Single substitutions in a minibinder against the cyanophage Pam3 plug gp18 domain

The starting design is a helical minibinder of 94 residues, and modelling cannot say with confidence how it sits on its target, a cyanophage baseplate Pam3 plug gp18 domain-containing protein. All structures and effects on binding described here are computed, and none has been measured.

The target sequence, which may be one domain of the protein, is: MTNYAFTGNETKAITFTPTLDGTVYNASVTWNIAAQRWYITITSGDGTRLITRPMVESPADRDINLLFGVFTSTLVWREINGVIEVN

The starting binder sequence is: SPHRYKRLFRKYIKQPGGLKKLFKIIEKDLEELVKLDPDDNSKEFLKFFKDFRKNFKKFKNDPKLLKKEMEEFVEMLDDFMNTLEKHIERQKNQ

Backbone model:
Amino acid sequence: MTNYAFTGNETKAITFTPTLDGTVYNASVTWNIAAQRWYITITSGDGTRLITRPMVESPADRDINLLFGVFTSTLVWREINGVIEVN
Amino acid sequence: SPHRYKRLFRKYIKQPGGLKKLFKIIEKDLEELVKLDPDDNSKEFLKFFKDFRKNFKKFKNDPKLLKKEMEEFVEMLDDFMNTLEKHIERQKNQ
């Protein structure tokens, strides 16, 4: 499990490079004005966008996997802990 | 169809009351998919959509922001709905 800091109170977008299913990807978390929510976008090294989804928080006792249907790896935002958990 | 909601947006934005109709189509489609796959991802996406619809009024008088935010939303919706439909289909074949 790899953790990346994200509290939801950031004043600008964040980026990180998770390894998903054995390959390194580019991830960004950006604010969407219409939704009043953060979005996560996953792009491959060649710039192909694979995922754009609302950055939905997971409660401590269950996982809402933001990579559902695209990767075997999981990505979960534990807002209560201020971290993104990648497995 | 991988671009269903993008096409519907382009059609309905040209009509009076068209976005209201589009939002009703989206809500109906999401509610049907939640029934077919009662996992948390589909339920949370429906909740997100309802929040998006509620907040949409804040920028409907800004044409550039409206177009940008709606195009991003329908692209995300197309991706999510296609992923969920494929997931439901795979479960039927197991």

Each round makes one substitution in the working design, meaning the best binder so far, and is judged against it.

Round 1 makes H3F, in a loop near the binder's N terminus, and is expected to leave binding about the same. The phenylalanine finds no lasting contact with the target, which may be why the extra hydrophobic surface brings nothing. H3 is retained.

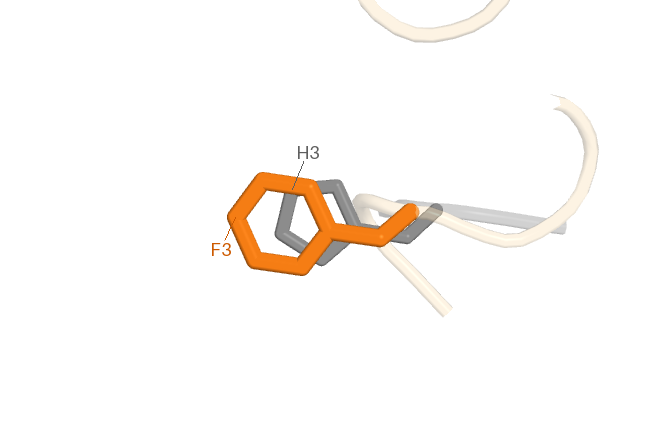
Binder substitution H3F, with the old side chain in gray and the new in orange; target residues are blue in close-ups, but none is near enough to appear here. Dashes in these pictures mark polar contacts in a single prediction; a bond that most other predictions lack is treated as absent in the text.

In round 2, E44K on the binder's third helix is expected to hurt and is dropped. It turns a negative charge into a positive one, but neither version docks reliably, so no particular contact can be blamed.

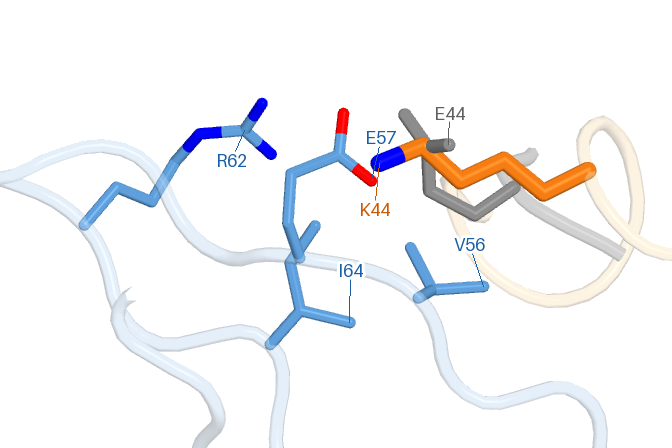
E44K, with target residues V56, E57, R62 and I64.

Round 3 tries F59L, later in the same helix, with little expected effect. Leucine keeps the position hydrophobic while giving up the aromatic ring. The binder's placement remains uncertain, and F59 stays.

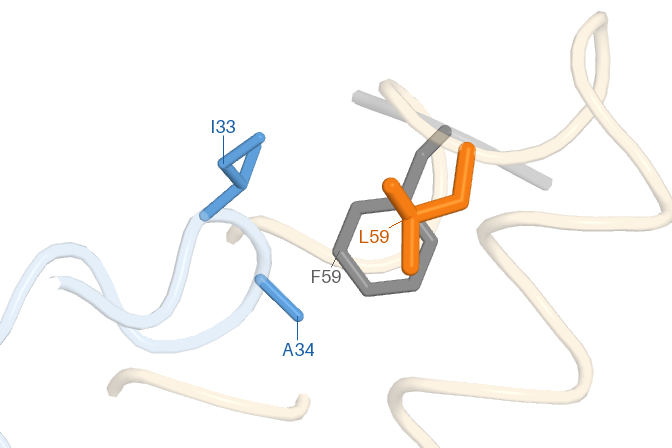
F59L, with target residues I33 and A34.

M76K, on the fourth helix, is expected to hurt in round 4. Lysine resembles methionine in length and flexibility but ends in a charge, which would be costly to bury. Without a dependable pose, that explanation is tentative.

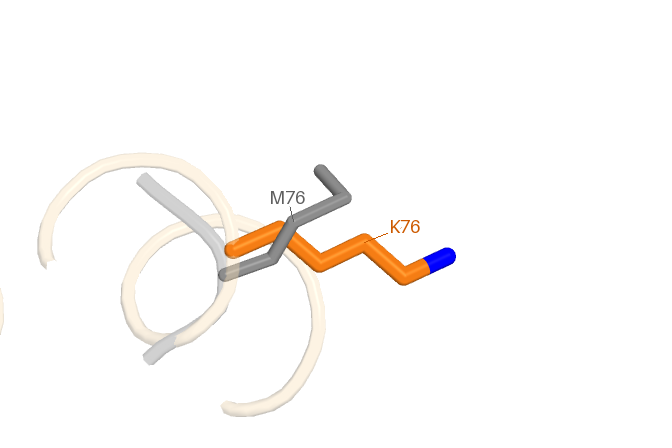
M76K, with the old binder superimposed on the new pose and no target residue near enough to draw.

Round 5 introduces F48I on the third helix, and this too is expected to hurt. Isoleucine is smaller than phenylalanine and branches close to the backbone. Either difference could matter, as neither complex is well defined.

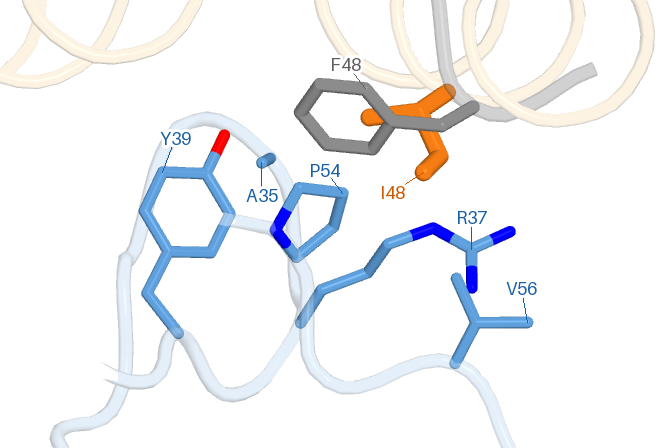
F48I, with target residues A35, R37, Y39, P54 and V56.

In round 6, M76V is expected to make little difference. The valine rests against target Y39 and T52, whereas the methionine of the starting design cannot be placed reliably. Set beside the lysine result, this suggests that nonpolar character matters more here than length. The working design keeps M76.

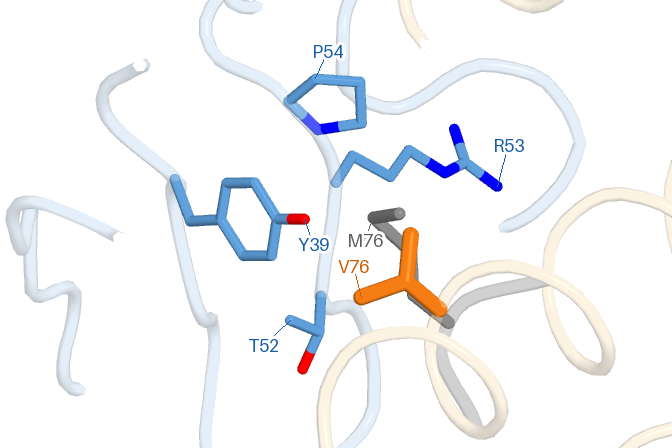
M76V, with target residues Y39, T52, R53 and P54.

Round 7 makes E69R on the fourth helix, which is expected to hurt. An acidic side chain gives way to a longer, basic one, and the docking is too uncertain to separate the effect of charge from that of size.

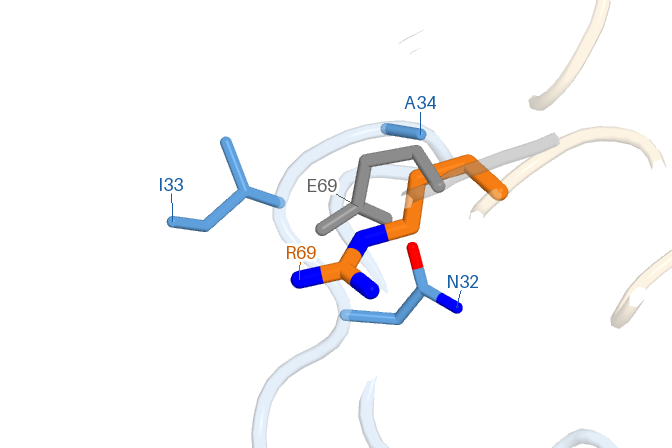
E69R, with target residues N32, I33 and A34.

At the same position, E69Q is expected to be roughly neutral in round 8 and is not adopted. Glutamine preserves the shape of glutamate without its charge. Although the pose is still unsettled, the negative charge appears dispensable.

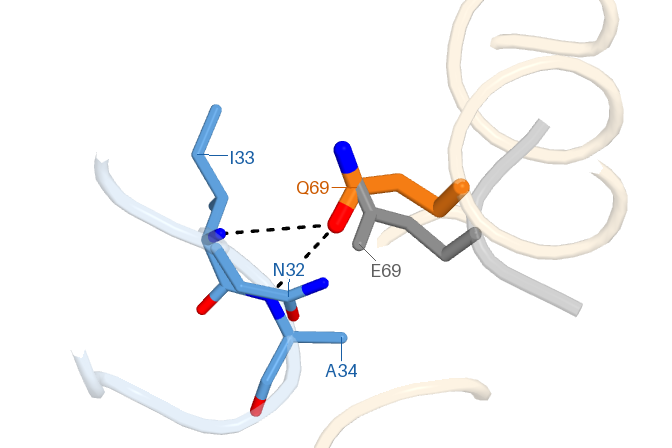
E69Q, with target residues N32, I33 and A34.

E69K, in round 9, is expected to hurt. There are again no trustworthy contacts, but lysine and arginine both fare worse than glutamine, which suggests that a long, positively charged side chain is unwelcome here.

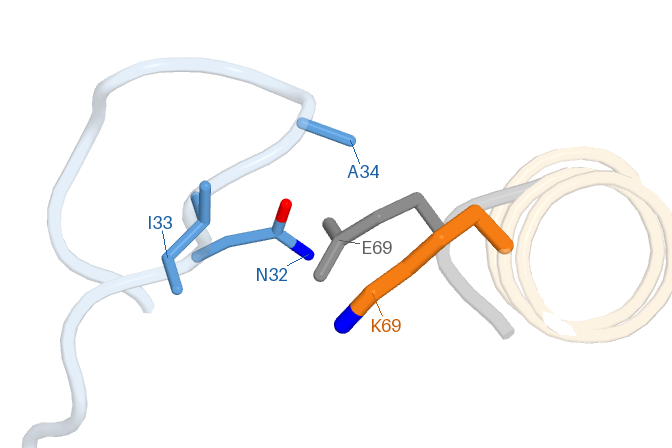
E69K, with target residues N32, I33 and A34.

Round 10 returns to the third helix with E44F, which is expected to hurt. The binding mode stays unresolved. Since both an aromatic ring and a lysine fall short of glutamate, the acid itself may be useful.

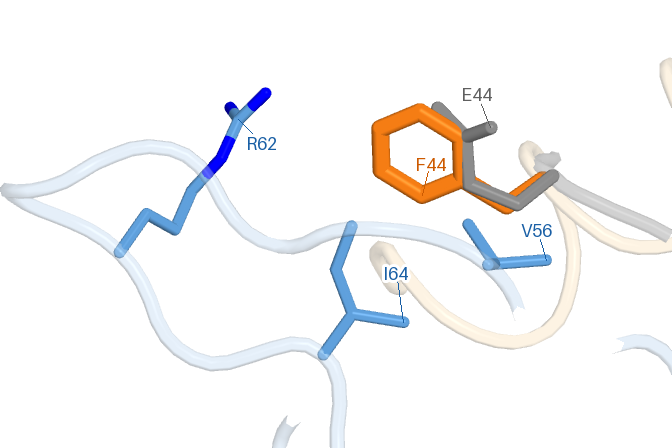
E44F, with target residues V56, R62 and I64.

In round 11, D40L at the start of the third helix is expected to hurt. Leucine has a branched outline similar to that of aspartate but cannot form salt bridges or side-chain hydrogen bonds. A polar interaction may be lost, though neither model is firm enough to show one.

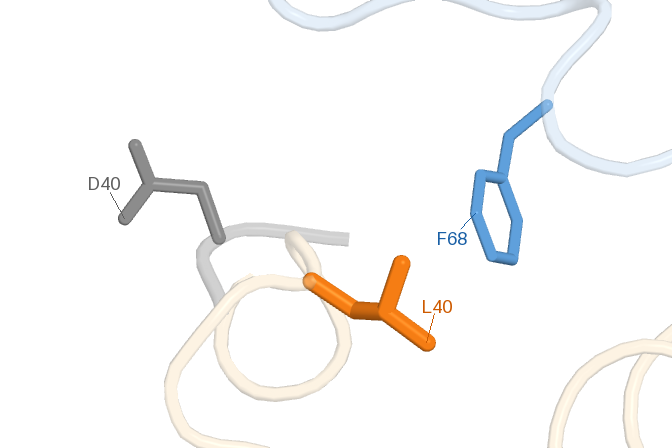
D40L, with target residue F68 and the old binder superimposed on the new pose.

Round 12 tests M76H, and it is expected to hurt. A flexible, nonpolar chain becomes a rigid, polar ring. No clear pose emerges, but the result fits a preference for hydrophobic residues at this position.

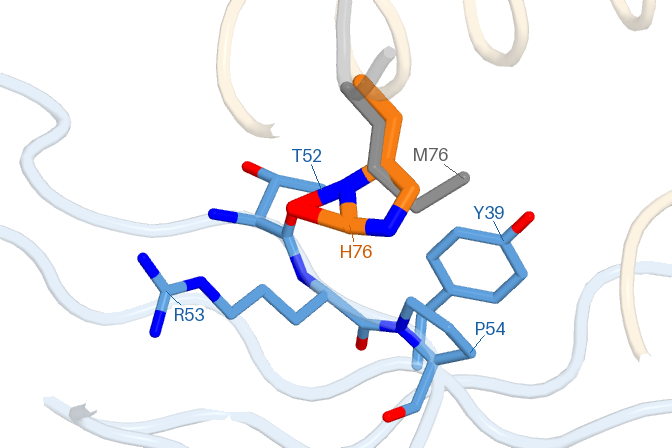
M76H, with target residues Y39, T52, R53 and P54.

F48L is expected to hurt in round 13, again without a reliable placement. Leucine suits a helix well, so the branching of isoleucine is unlikely to be the whole reason for the result in round 5. Both substitutions remove the broad aromatic ring, which is the likelier cause.

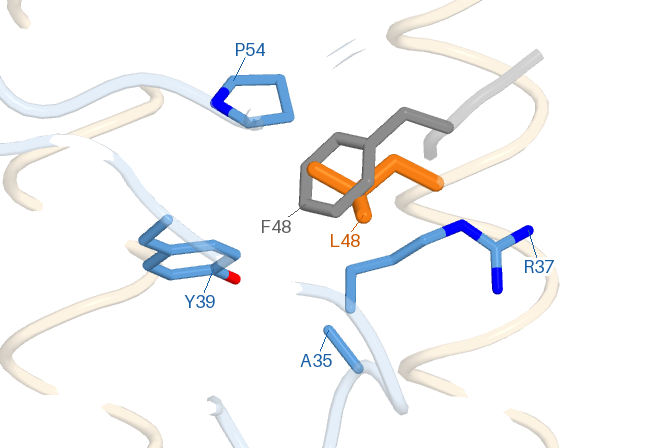
F48L, with target residues A35, R37, Y39 and P54.

Round 14 places T83W on the fourth helix, where it is expected to hurt. Tryptophan is much bulkier than threonine and may be hard to accommodate, although the poses are too doubtful to establish a clash.

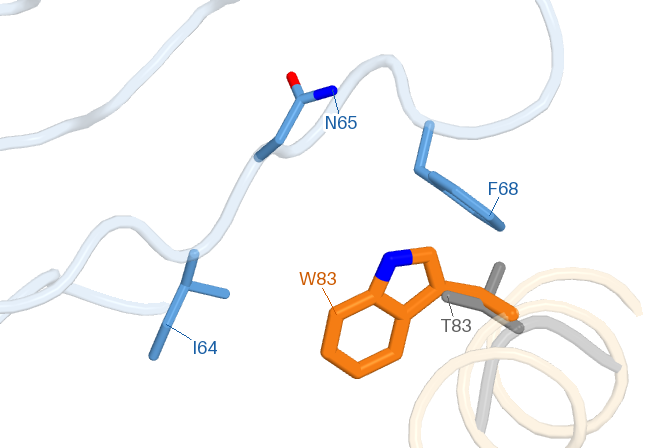
T83W, with target residues I64, N65 and F68 and the old binder superimposed on the new pose.

In round 15, M76R is expected to hurt. Its contacts cannot be assigned, but like lysine it puts a charge where nonpolar side chains have fared better. The working design is still the starting sequence.

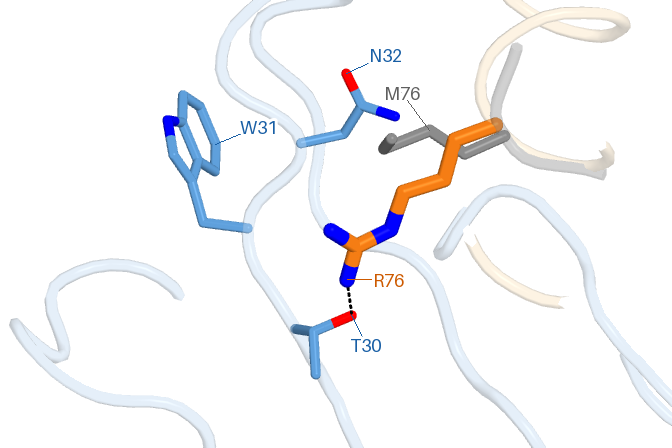
M76R, with target residues T30, W31 and N32 and the old binder superimposed on the new pose.

Round 16 makes N41Y, early in the third helix, and is expected to help greatly. With asparagine the binder has no settled position. The tyrosine lies against target R53, V56, I64, N65 and L66 and forms a hydrogen bond to the backbone of target P54. Its large ring can cover the hydrophobic side chains of this patch while its hydroxyl satisfies a polar backbone group, a combination that the short asparagine cannot offer. This plausibly anchors the binder, and N41Y enters the working design.

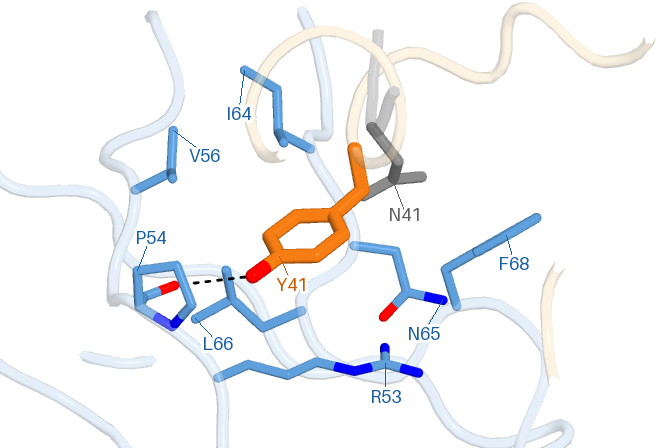
N41Y, with target residues R53, P54, V56, I64, N65, L66 and F68.

On that background, M76Q is expected to hurt in round 17. Methionine lies against target T52, R53 and P54, whereas glutamine meets Y39 and T52. Elsewhere, binder Y41 loses contact with target V56, and binder E69 loses its hydrogen bond to target N32. Glutamine is close to methionine in size, so its polar amide is the likely problem, in keeping with the other polar replacements here. M76 is kept.

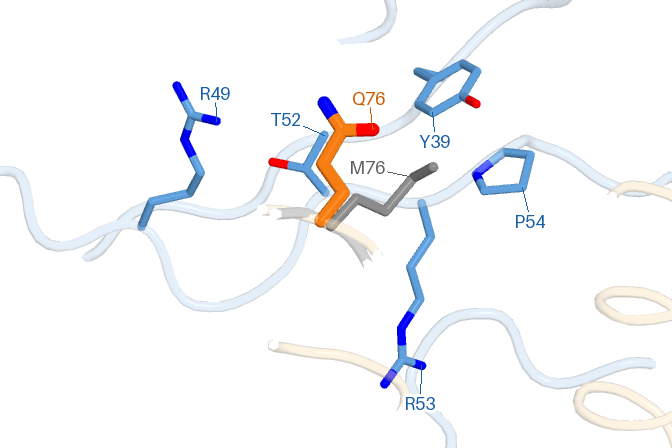
M76Q, with target residues Y39, R49, T52, R53 and P54.

D40S, in round 18, is expected to hurt severely. The aspartate forms a salt bridge with target R62, while the shorter, uncharged serine only grazes R62 and I64. The neighbouring binder residue Y41 also loses contact with target N65. The charge pair probably helps hold this end of the helix against the target loop, a reading that also fits the leucine result. D40 stays.

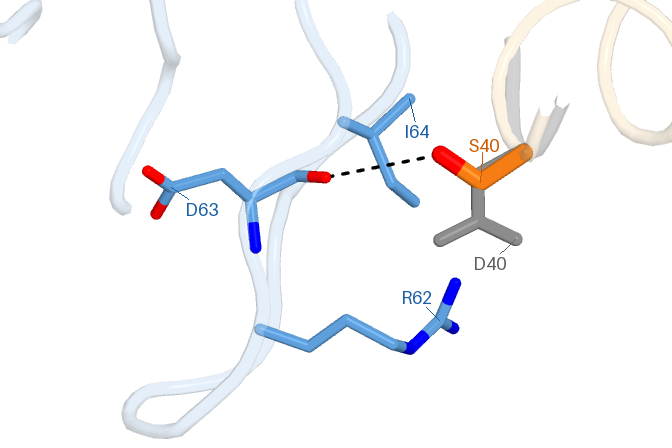
D40S, with target residues R62, D63 and I64.

Round 19 makes E69H, which is expected to help. Glutamate forms a hydrogen bond to target N32 and touches A34, and histidine keeps only the A34 contact. Binder F52 now reaches A34 as well, while Y41 loses contact with target V56. A compact, mostly uncharged ring may let the binder settle around this small hydrophobic residue, though the contacts do not fully explain the gain. The N32 and V56 interactions also disappear in round 17, so losing them does not by itself decide an outcome. E69H is carried forward.

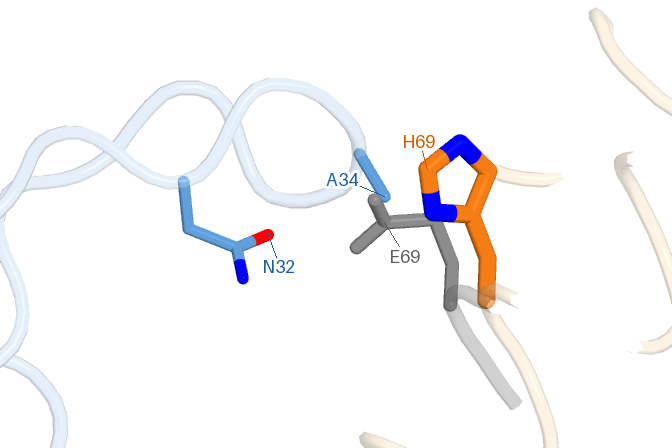
E69H, with target residues N32 and A34.

The best design overall combines N41Y and E69H. It has a confidently modelled interface and is predicted to bind far better than the starting design.

Its sequence is: SPHRYKRLFRKYIKQPGGLKKLFKIIEKDLEELVKLDPDDYSKEFLKFFKDFRKNFKKFKNDPKLLKKHMEEFVEMLDDFMNTLEKHIERQKNQ

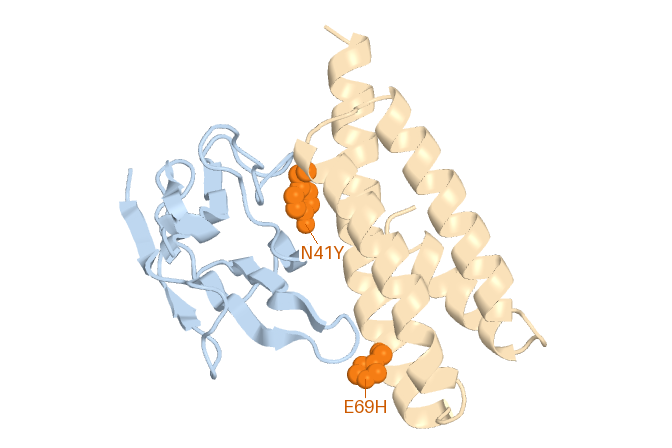
The whole final complex, with the target in pale blue, the binder in pale orange and the side chains from N41Y and E69H as orange spheres.

Against this target, the predictions favor a binder that engages through its third and fourth helices, with tyrosine at position 41 and aspartate at 40. The tyrosine covers the target patch around R53, I64 and L66 and bonds to the P54 backbone, while the aspartate pairs with target R62. Further along the third helix, they favor glutamate at 44, against target V56 and I64, and an aromatic ring at 48, over target A35, R37, Y39 and P54.

On the fourth helix, the predictions favor a nonpolar residue at 76, where methionine meets target Y39, T52, R53 and P54, and histidine at 69, which joins binder F52 and F59 around target A34. Binder E75 and D79 form salt bridges with target R49, binder F45 and F80 touch target P54 and R53 respectively, and binder D39, L84 and H87 meet target F68, although no substitution tests these contacts.

The changes to avoid are replacing the acids at binder positions 40 and 44, aliphatic side chains at 48, lysine or arginine at 69, polar or basic residues at 76, and tryptophan at 83, where threonine lies against target G69. These cautions are best supported at 40 and 76, since the others rest only on designs whose placement is uncertain.